Changing a minibinder against pancreas/duodenum homeobox protein 1

The target is a protein from Thermodesulfobacteriota annotated as pancreas/duodenum homeobox protein 1, and the chain used here may be a single domain of it.

Target sequence: MSNYHTVFNKELLLSVFPPERTDEFFEALFGGAEEGAYDIELSFVQGSEDQLEFSLDLLQRQGKCLVCSLTYGLPQVFSRHPIININKMVKELLLAVNKDSSTAKWKLNNTQEISKQKHSIPLIVTF

The binder is a helical miniprotein of 73 residues, and it starts as: GKEEIKKLLRELMEIADPRFRMAFAMALFNVDDMDEEEIIEMLRRMIEVYKESGGDEKALKLLKRYLKRLAAN

Modelled complex:
């Protein structure tokens, strides 16, 4: 079964990383979710027999400055942050396609500045 | 080394344009895991973004001064 786009639809991705997790992240870091300059959204990019690519999309909030946030340093933060919790995300994503997360590896690649309003942190899952 | 960069970031959080306060705070959390070249690149990027976004000259001058000090070592 290799129809990954059907499985990784918007509803599933929102259940894996809901908007509330972004607010929890900023609340924990700064004491207020409104301090955050961006929303974080999980999206699916592509998949193959042994690899899935997702993206953590950083979407500029109204009246905020995403570029000012210096997002290129975020992969190191996100990789280890208990609220973002990449390990849990990967586990849930692999369960959706009946793959065992215990033998899988993942990494976050460098932030890509797609536009002034959108940055992308690629999440590569190898199984 | 890293204690001076942490002091810089804390100072910038007090004096700089509020739009950048989050970037300085996130950098402060990361700095212990960064090597010197990564710190230099971070400062160059901060200066570039700060200039493009119209940040105040006081903070920009401070960033440039610390970058010059690190690059000389």
């Amino acid at each position: 079964m290799s129809n990954y786009h059907t499985v990784f639809n918007k509803e599933l991705l929102l259940s894996v990383f809901p908007p509330e997790r972004t607010d929890e992240f900023f609340e924990a870091l700064f004491g207020g979710a409104e301090e955050g300059a961006y929303d974080i959204e999980l999206s699916f990019v592509q998949g193959s027999e042994d690899q899935l690519e997702f993206s953590l999309d950083l979407l500029q909030r109204q009246g905020k400055c995403l570029v000012c946030s210096l997002t290129y340093g975020l992969p190191q933060v996100f990789s280890r942050h208990p609220i973002i919790n990449i390990n849990k995300m990967v586990k849930e994503l692999l369960l959706a396609v009946n793959k065992d997360s215990s033998t899988a590896k993942w990494k976050l690649n460098n932030t890509q500045e797609i536009s002034k309003q959108k940055h992308s942190i690629p999440l590569i899952v190898t199984f | 080394g890293k204690e001076e960069i942490k002091k810089l970031l804390r100072e910038l959080m007090e004096i700089a344009d509020p739009r950048f306060r989050m970037a300085f705070a996130m950098a402060l959390f990361n700095v212990d895991d960064m090597d010197e070249e990564e710190i230099i690149e971070m400062l160059r990027r901060m200066i570039e973004v700060y200039k493009e976004s119209g940040g105040d000259e006081k903070a920009l001058k401070l960033l440039k001064r610390y970058l010059k000090r690190l690059a000389a070592n």

The site on the target is mostly helix and loop. It includes a nonpolar stretch at Phe25, Phe26, Leu29 and Phe30, a segment from Glu35 to Tyr38, and much of the run from Val67 to Pro82. All structures and changes in binding described here come from computation, and none is measured. The starting design, which cannot be placed on the target with confidence, serves as the first running best. Mutations always refer to the binder.

How should Met22→Ile be categorised: affinity-enhancing, affinity-reducing or affinity-neutral? Affinity-enhancing, by prediction. With methionine in this spot on its second helix, the binder has no reliable placement. With isoleucine it settles, and Ile22 rests against the target's Phe26, Phe30, Gly36, Ala37 and Ser69. A stiff, branched side chain probably fills this largely nonpolar hollow better than a long, flexible one. The mutant becomes the running best.

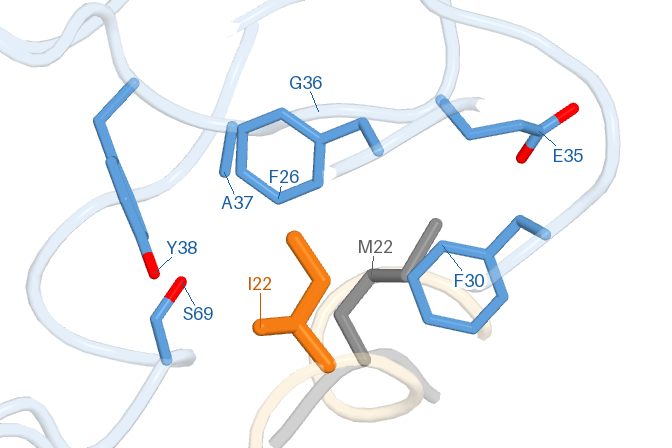
Met22→Ile is shown near target Phe26, Phe30, Ala37 and Ser69, with the old side chain gray, the new one orange and the target's residues blue. Here and below, any dashes link polar atoms that lie close in one sampled model; some don't hold up in repeat predictions, and the text doesn't count them.

Would the binder bind better or worse after Ile22→Leu/Ala23→Val? Much worse, the prediction says. The model is no longer sure where the binder sits. Leucine branches farther from the backbone than isoleucine and may fit the hollow poorly, while valine may crowd the spot where Ala23 lies against the target's Ser69 and Leu70. Either could be responsible, and neither is kept.

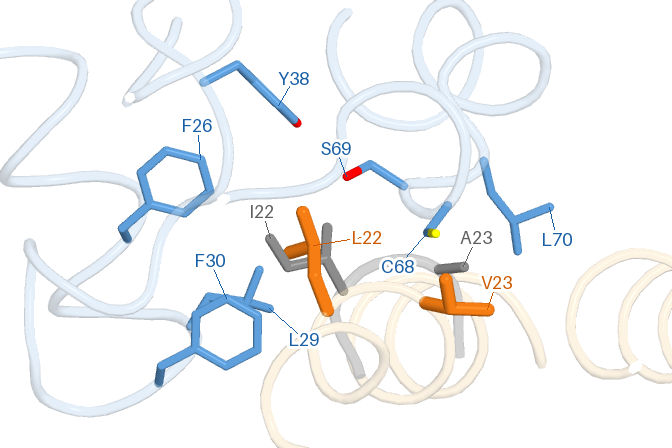
Ile22→Leu/Ala23→Val is shown with target Phe26, Phe30, Ser69 and Leu70.

What verdict describes the predicted binding consequence of Phe29→Met/Asn30→His? Decline, and a large one. In the running best, Phe29 of the second helix lies against the target's Val77, Arg80 and His81, and its backbone hydrogen-bonds to Arg80. Its neighbour Asn30 hydrogen-bonds to target Arg80 and the backbone of Gly73. The mutant has no dependable pose, perhaps because it gives up a flat ring and a compact amide together. It is set aside.

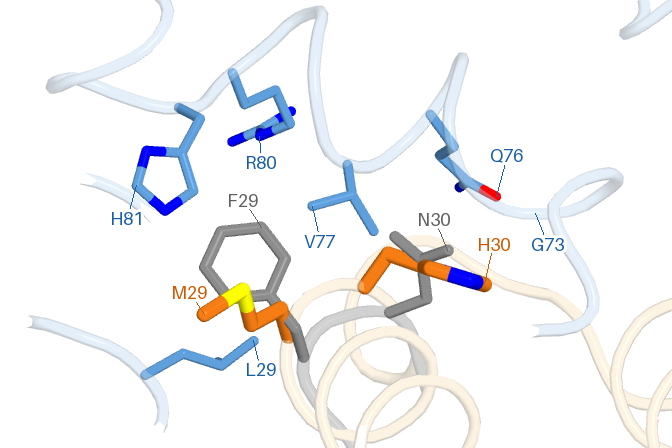
Phe29→Met/Asn30→His is shown with target Gly73, Val77, Arg80 and His81.

Is the Ala23→Ile/Asn30→Gln mutant worse at binding than the running best? Yes, it is predicted to be far worse. Its placement becomes uncertain, and it is dropped. Isoleucine adds bulk where alanine sits close to the target's Ser69 and Leu70. Glutamine keeps the amide of Asn30 but carries it one carbon farther out, which may spoil the hydrogen bonds to target Gly73 and Arg80.

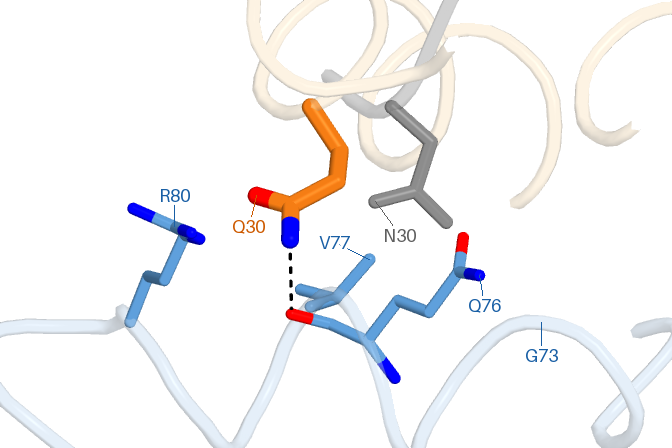
Asn30→Gln is shown with target Gly73, Gln76, Val77 and Arg80.

Does Ala23→Gly/Asp33→Glu count as enhancing, reducing or neutral for affinity? Neutral, as modelled. Gly23 only grazes the target's Cys68, Ser69 and Leu70. Farther along the second helix, Glu33 leans on target Arg80 without the salt bridge that Asp33 makes. New contacts may offset these losses: binder Phe24 meets target Leu70, binder Met42 makes a backbone hydrogen bond with target Tyr72, and binder Arg45 pairs with target Glu113. The running best is unchanged.

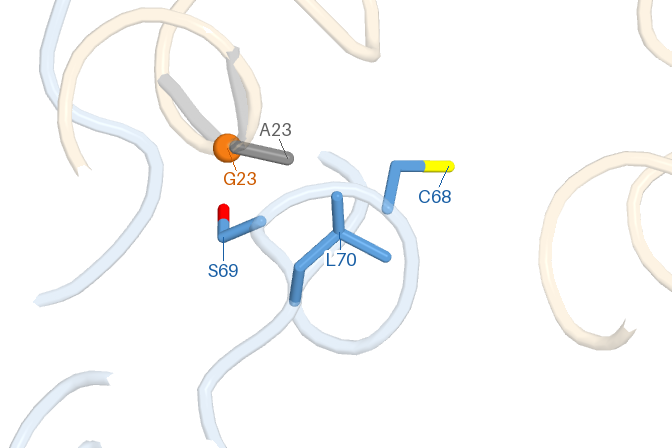
Ala23→Gly is shown with target Cys68, Ser69 and Leu70.

Would binding be better or worse after Arg21→Met/Phe29→Thr? Far worse, according to the computation. No trustworthy pose remains. Arg21, on the second helix, lies against the target's Phe30 and forms a salt bridge with its Glu35, which uncharged methionine cannot do. Threonine is probably too small to replace the Phe29 ring against target Val77, Arg80 and His81. The two effects cannot be separated, and both mutations are discarded.

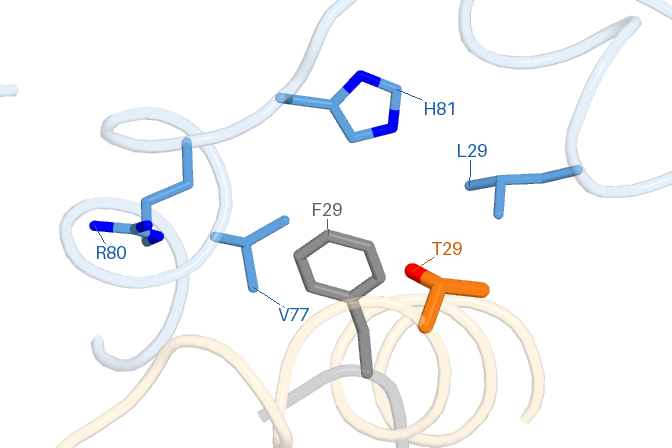
Phe29→Thr is shown with target Leu29, Val77, Arg80 and His81.

What is Met26→Ile/Asp33→Val expected to do for binding? Improvement. Ile26, in the middle of the second helix, touches the same target residues as the methionine: Phe25, Leu29, Leu74 and Val77. Val33 gives up the salt bridge to target Arg80 and rests against that residue instead. Isoleucine may fit the greasy patch more firmly, and valine may suit the hydrocarbon part of the arginine, though the contacts do not show which matters. Both are carried forward.

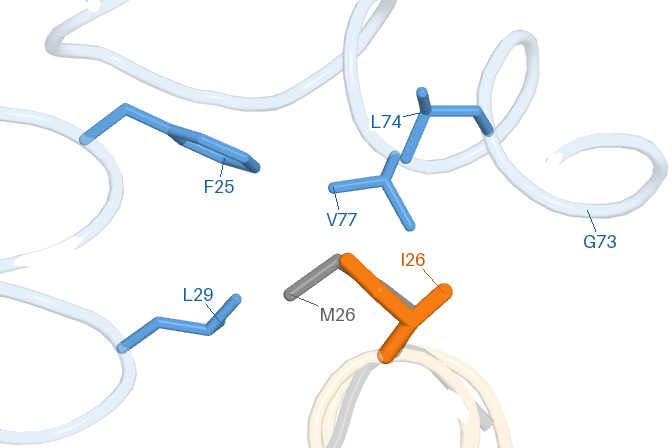
Met26→Ile is shown with target Phe25, Leu29, Leu74 and Val77.

Does the Ile22→Met/Asn30→Gln mutant bind worse than the running best? Yes, much worse in the prediction. The binder again lacks a convincing placement. Position 22 returns to the starting methionine in place of the isoleucine that fills the hollow by target Phe26 and Phe30. Glutamine may also overshoot the target partners of Asn30, Gly73 and Arg80. The reversal alone could account for the result, so this says little about glutamine. Neither is kept.

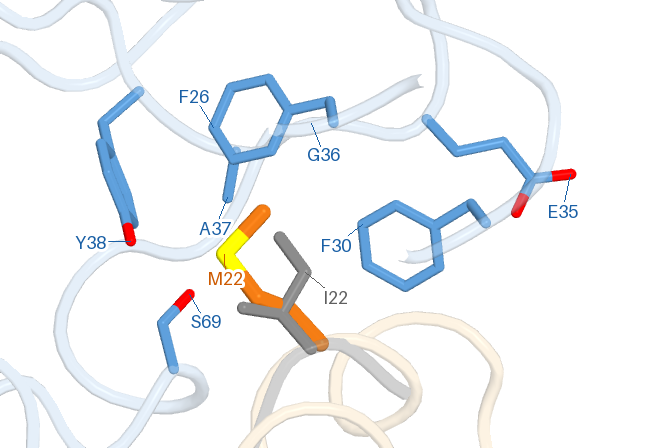
Ile22→Met is shown with target Phe26, Phe30, Ala37 and Ser69.

Which category fits Phe29→Tyr/Met34→Gln: affinity-enhancing, affinity-reducing or affinity-neutral? It is computed to be affinity-enhancing. Tyr29 preserves the ring contacts with the target's Val77, Arg80 and His81, along with the backbone hydrogen bond to Arg80. In the loop after the second helix, Met34 has no lasting contact, whereas Gln34 hydrogen-bonds to target Gln76. That bond is a plausible source of the gain, although it is not tested alone. Nearby contacts shift too: binder Ile26 trades target Phe25 for Gly73, binder Val49 trades target Leu70 for Cys68, and binder Arg19 leaves target Cys65. This is the new running best.

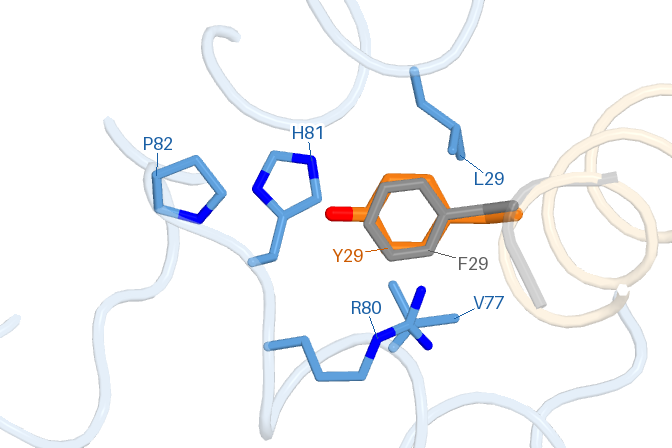
Phe29→Tyr is shown with target Val77, Arg80, His81 and Pro82.

Would the binder hold on better or worse after Glu38→Ser? Worse, apparently, going by the model. Glu38, on the third helix, only brushes the target's Gln76, and serine makes no stable contact at all. Binder Val49 also loses touch with target Cys68. Serine is less favourable in a helix than glutamate, so the third helix may be unsettled, but such a faint direct contact explains little. Glu38 stays.

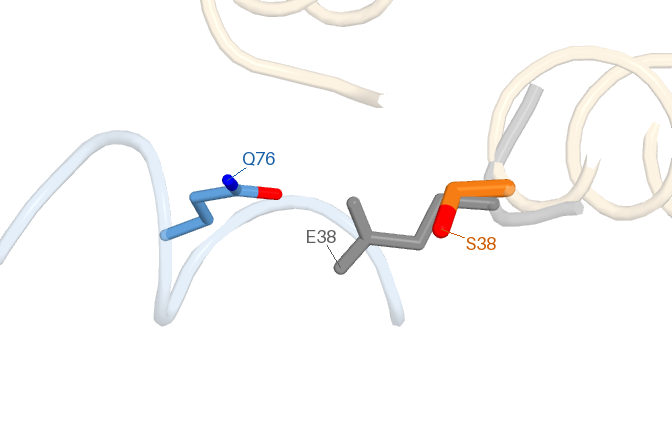
Glu38→Ser is shown with target Gln76.

What verdict sums up the predicted effect of Ile26→Glu/Ala71→Glu on binding? Decline, and a steep one. The binder can no longer be positioned with confidence. Ile26 sits among the target's Leu29, Gly73, Leu74 and Val77, where burying a charge should be costly. Ala71, on the fourth helix, has no regular contact with the target, so position 26 is the likelier cause, though an effect on the binder's own fold is possible. The mutant is not kept.

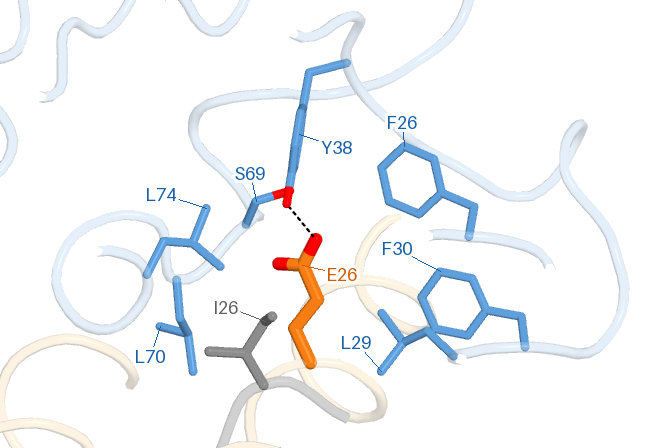
Ile26→Glu is shown with target Phe26, Leu29, Phe30 and Leu74.

Is the Val49→Met/Ser53→Tyr mutant a worse binder than the running best? No, it is predicted to be better. Both positions lie on the third helix. Val49 reaches only the target's Cys68, while the longer Met49 reaches Leu70 as well. Ser53 just skims target Val67 and Cys68, whereas the Tyr53 ring lies against Val67. Together the larger side chains seem to cover more of this nonpolar edge, and both join the running best.

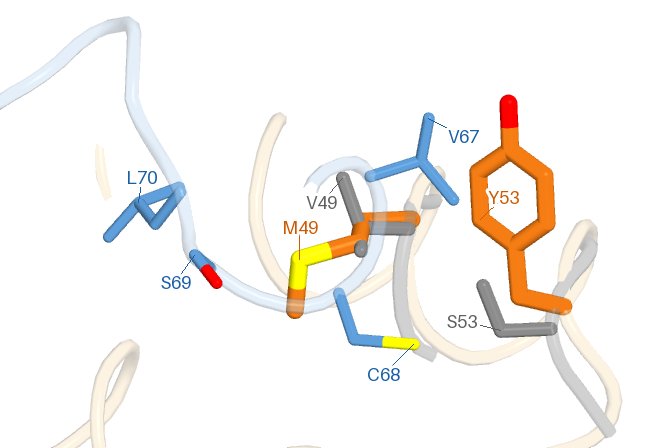
Val49→Met/Ser53→Tyr is shown with target Val67, Cys68, Ser69 and Leu70.

Is Asn30→Asp/Arg45→His affinity-enhancing, affinity-reducing or affinity-neutral? Strongly affinity-reducing, in the model. Asp30 forms a salt bridge with the target's Arg80 and touches Val77, but loses the contact with Gln76 and the hydrogen bond to the Gly73 backbone. On the third helix, His45 keeps the arginine's contact with target Tyr72 and adds Leu70. Binder Arg19 regains target Cys65, yet binder Ile26 leaves target Gly73 and Val77, and binder Tyr29 loses its backbone bond to target Arg80. Aspartate lacks asparagine's hydrogen-bond donor, which may loosen the centre of the interface. The pair is dropped.

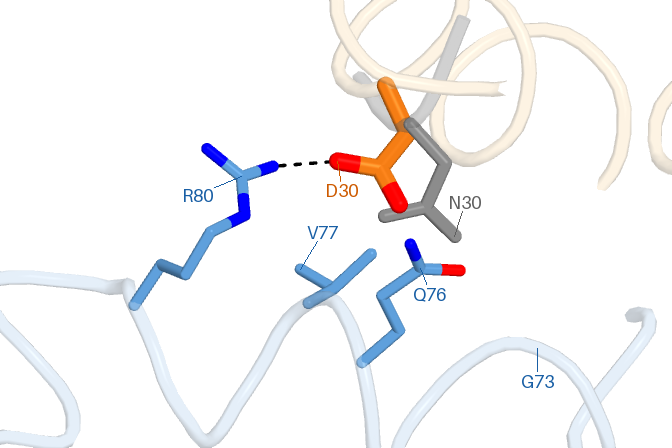
Asn30→Asp is shown with target Gly73, Gln76, Val77 and Arg80.

Would the binder bind better or worse after Glu38→Gln? Neither, the predicted binding is similar. Glutamine brushes the target's Gln76 as lightly as glutamate does. Set beside the serine result, this suggests that length or helix preference matters more at position 38 than charge. The running best keeps Glu38.

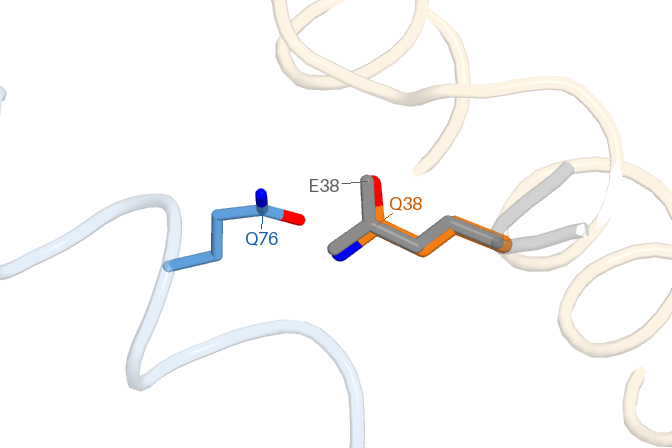
Glu38→Gln is shown with target Gln76.

Which verdict describes the modelled binding consequence of Val33→Tyr? Decline. Val33 nestles against the target's Gln76 and Arg80, while tyrosine keeps only Arg80. Binder Tyr29 and Asn30 both lose their hydrogen bonds to that arginine, and Tyr29 no longer lies against it. The bulky ring probably pushes target Arg80 away from these partners, so valine is retained.

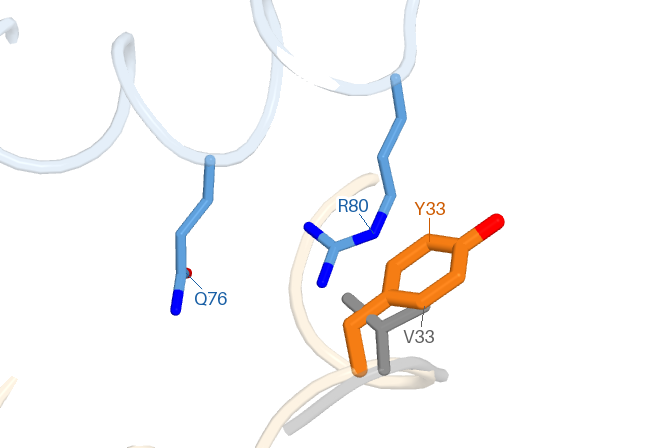
Val33→Tyr is shown with target Gln76 and Arg80.

Is the Ile22→Val/Tyr29→Arg mutant worse at binding than the running best? Yes, by a wide predicted margin. The shorter Val22 keeps the target's Phe30 and Ser69 and picks up Phe26, but misses Gly36 and Ala37. Arg29 keeps target Leu29 and the backbone bond to Arg80, yet loses the ring's packing against Val77, Arg80 and His81. It also brings a positive charge near the target's arginine, which may be unfavourable. Binder Ile26 loses target Val77, and binder Asn30 loses target Gln76 and Arg80. Neither mutation goes forward.

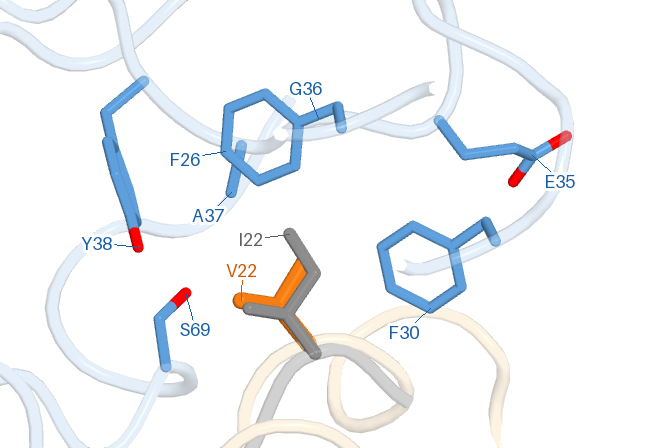
Ile22→Val is shown with target Phe26, Phe30, Gly36, Ala37 and Ser69.

Should Ala25→Met/Asn30→Met be classed as enhancing, reducing or neutral for affinity? Reducing, and sharply so by prediction. On the second helix, Met25 touches the target's Leu29 and Phe30 just as alanine does. Met30 lies against target Tyr72 and Gly73 but cannot reproduce the asparagine's hydrogen bonds. Binder Ile26 loses target Gly73, and binder Tyr29 loses both its packing and its bond with target Arg80. The missing amide is the more likely cause, though it is not isolated, and the mutant is set aside.

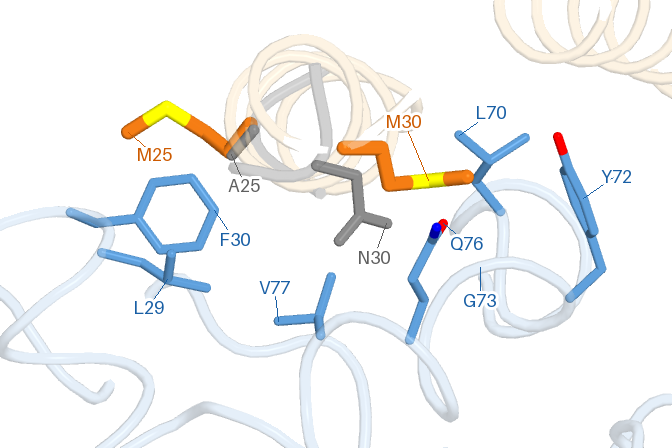
Ala25→Met/Asn30→Met is shown with target Leu29, Phe30, Tyr72 and Gly73.

The best design overall carries Met22→Ile/Met26→Ile/Phe29→Tyr/Asp33→Val/Met34→Gln/Val49→Met/Ser53→Tyr. It is predicted to bind far better than the start, and its interface is modelled with confidence.

Final sequence: GKEEIKKLLRELMEIADPRFRIAFAIALYNVDVQDEEEIIEMLRRMIEMYKEYGGDEKALKLLKRYLKRLAAN

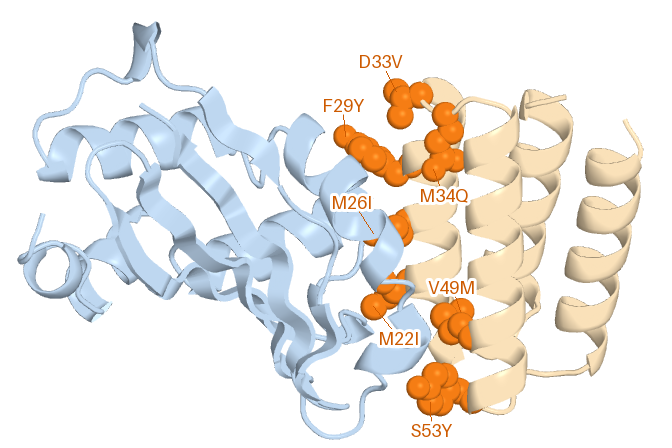
The whole final complex is shown with the target pale blue, the binder pale orange and the side chains that differ from the start as orange spheres.

What does this target want from a binder? The predictions favor a second helix that carries most of the interface, with isoleucine at 22 in the hollow by target Phe30 and Ala37, and a nonpolar residue such as isoleucine at 26 against target Leu29, Leu74 and Val77. They favor an aromatic ring at 29, asparagine at 30 and a compact valine at 33, all gathered around target Arg80. Around this core, the best design keeps alanines at 23 and 25, pairs Arg21 with target Glu35 and bonds Gln34 to target Gln76. Its third helix lays Arg45 against target Tyr72, and the larger Met49 and Tyr53 along target Val67, Cys68 and Leu70.

The predictions disfavor tyrosine at 33 and serine at 38. Mutants also fare badly when they replace Ile22 or Asn30, remove the ring at 29, enlarge Ala23 or put a charge at 26, although each of these comes with a second mutation that may share the blame.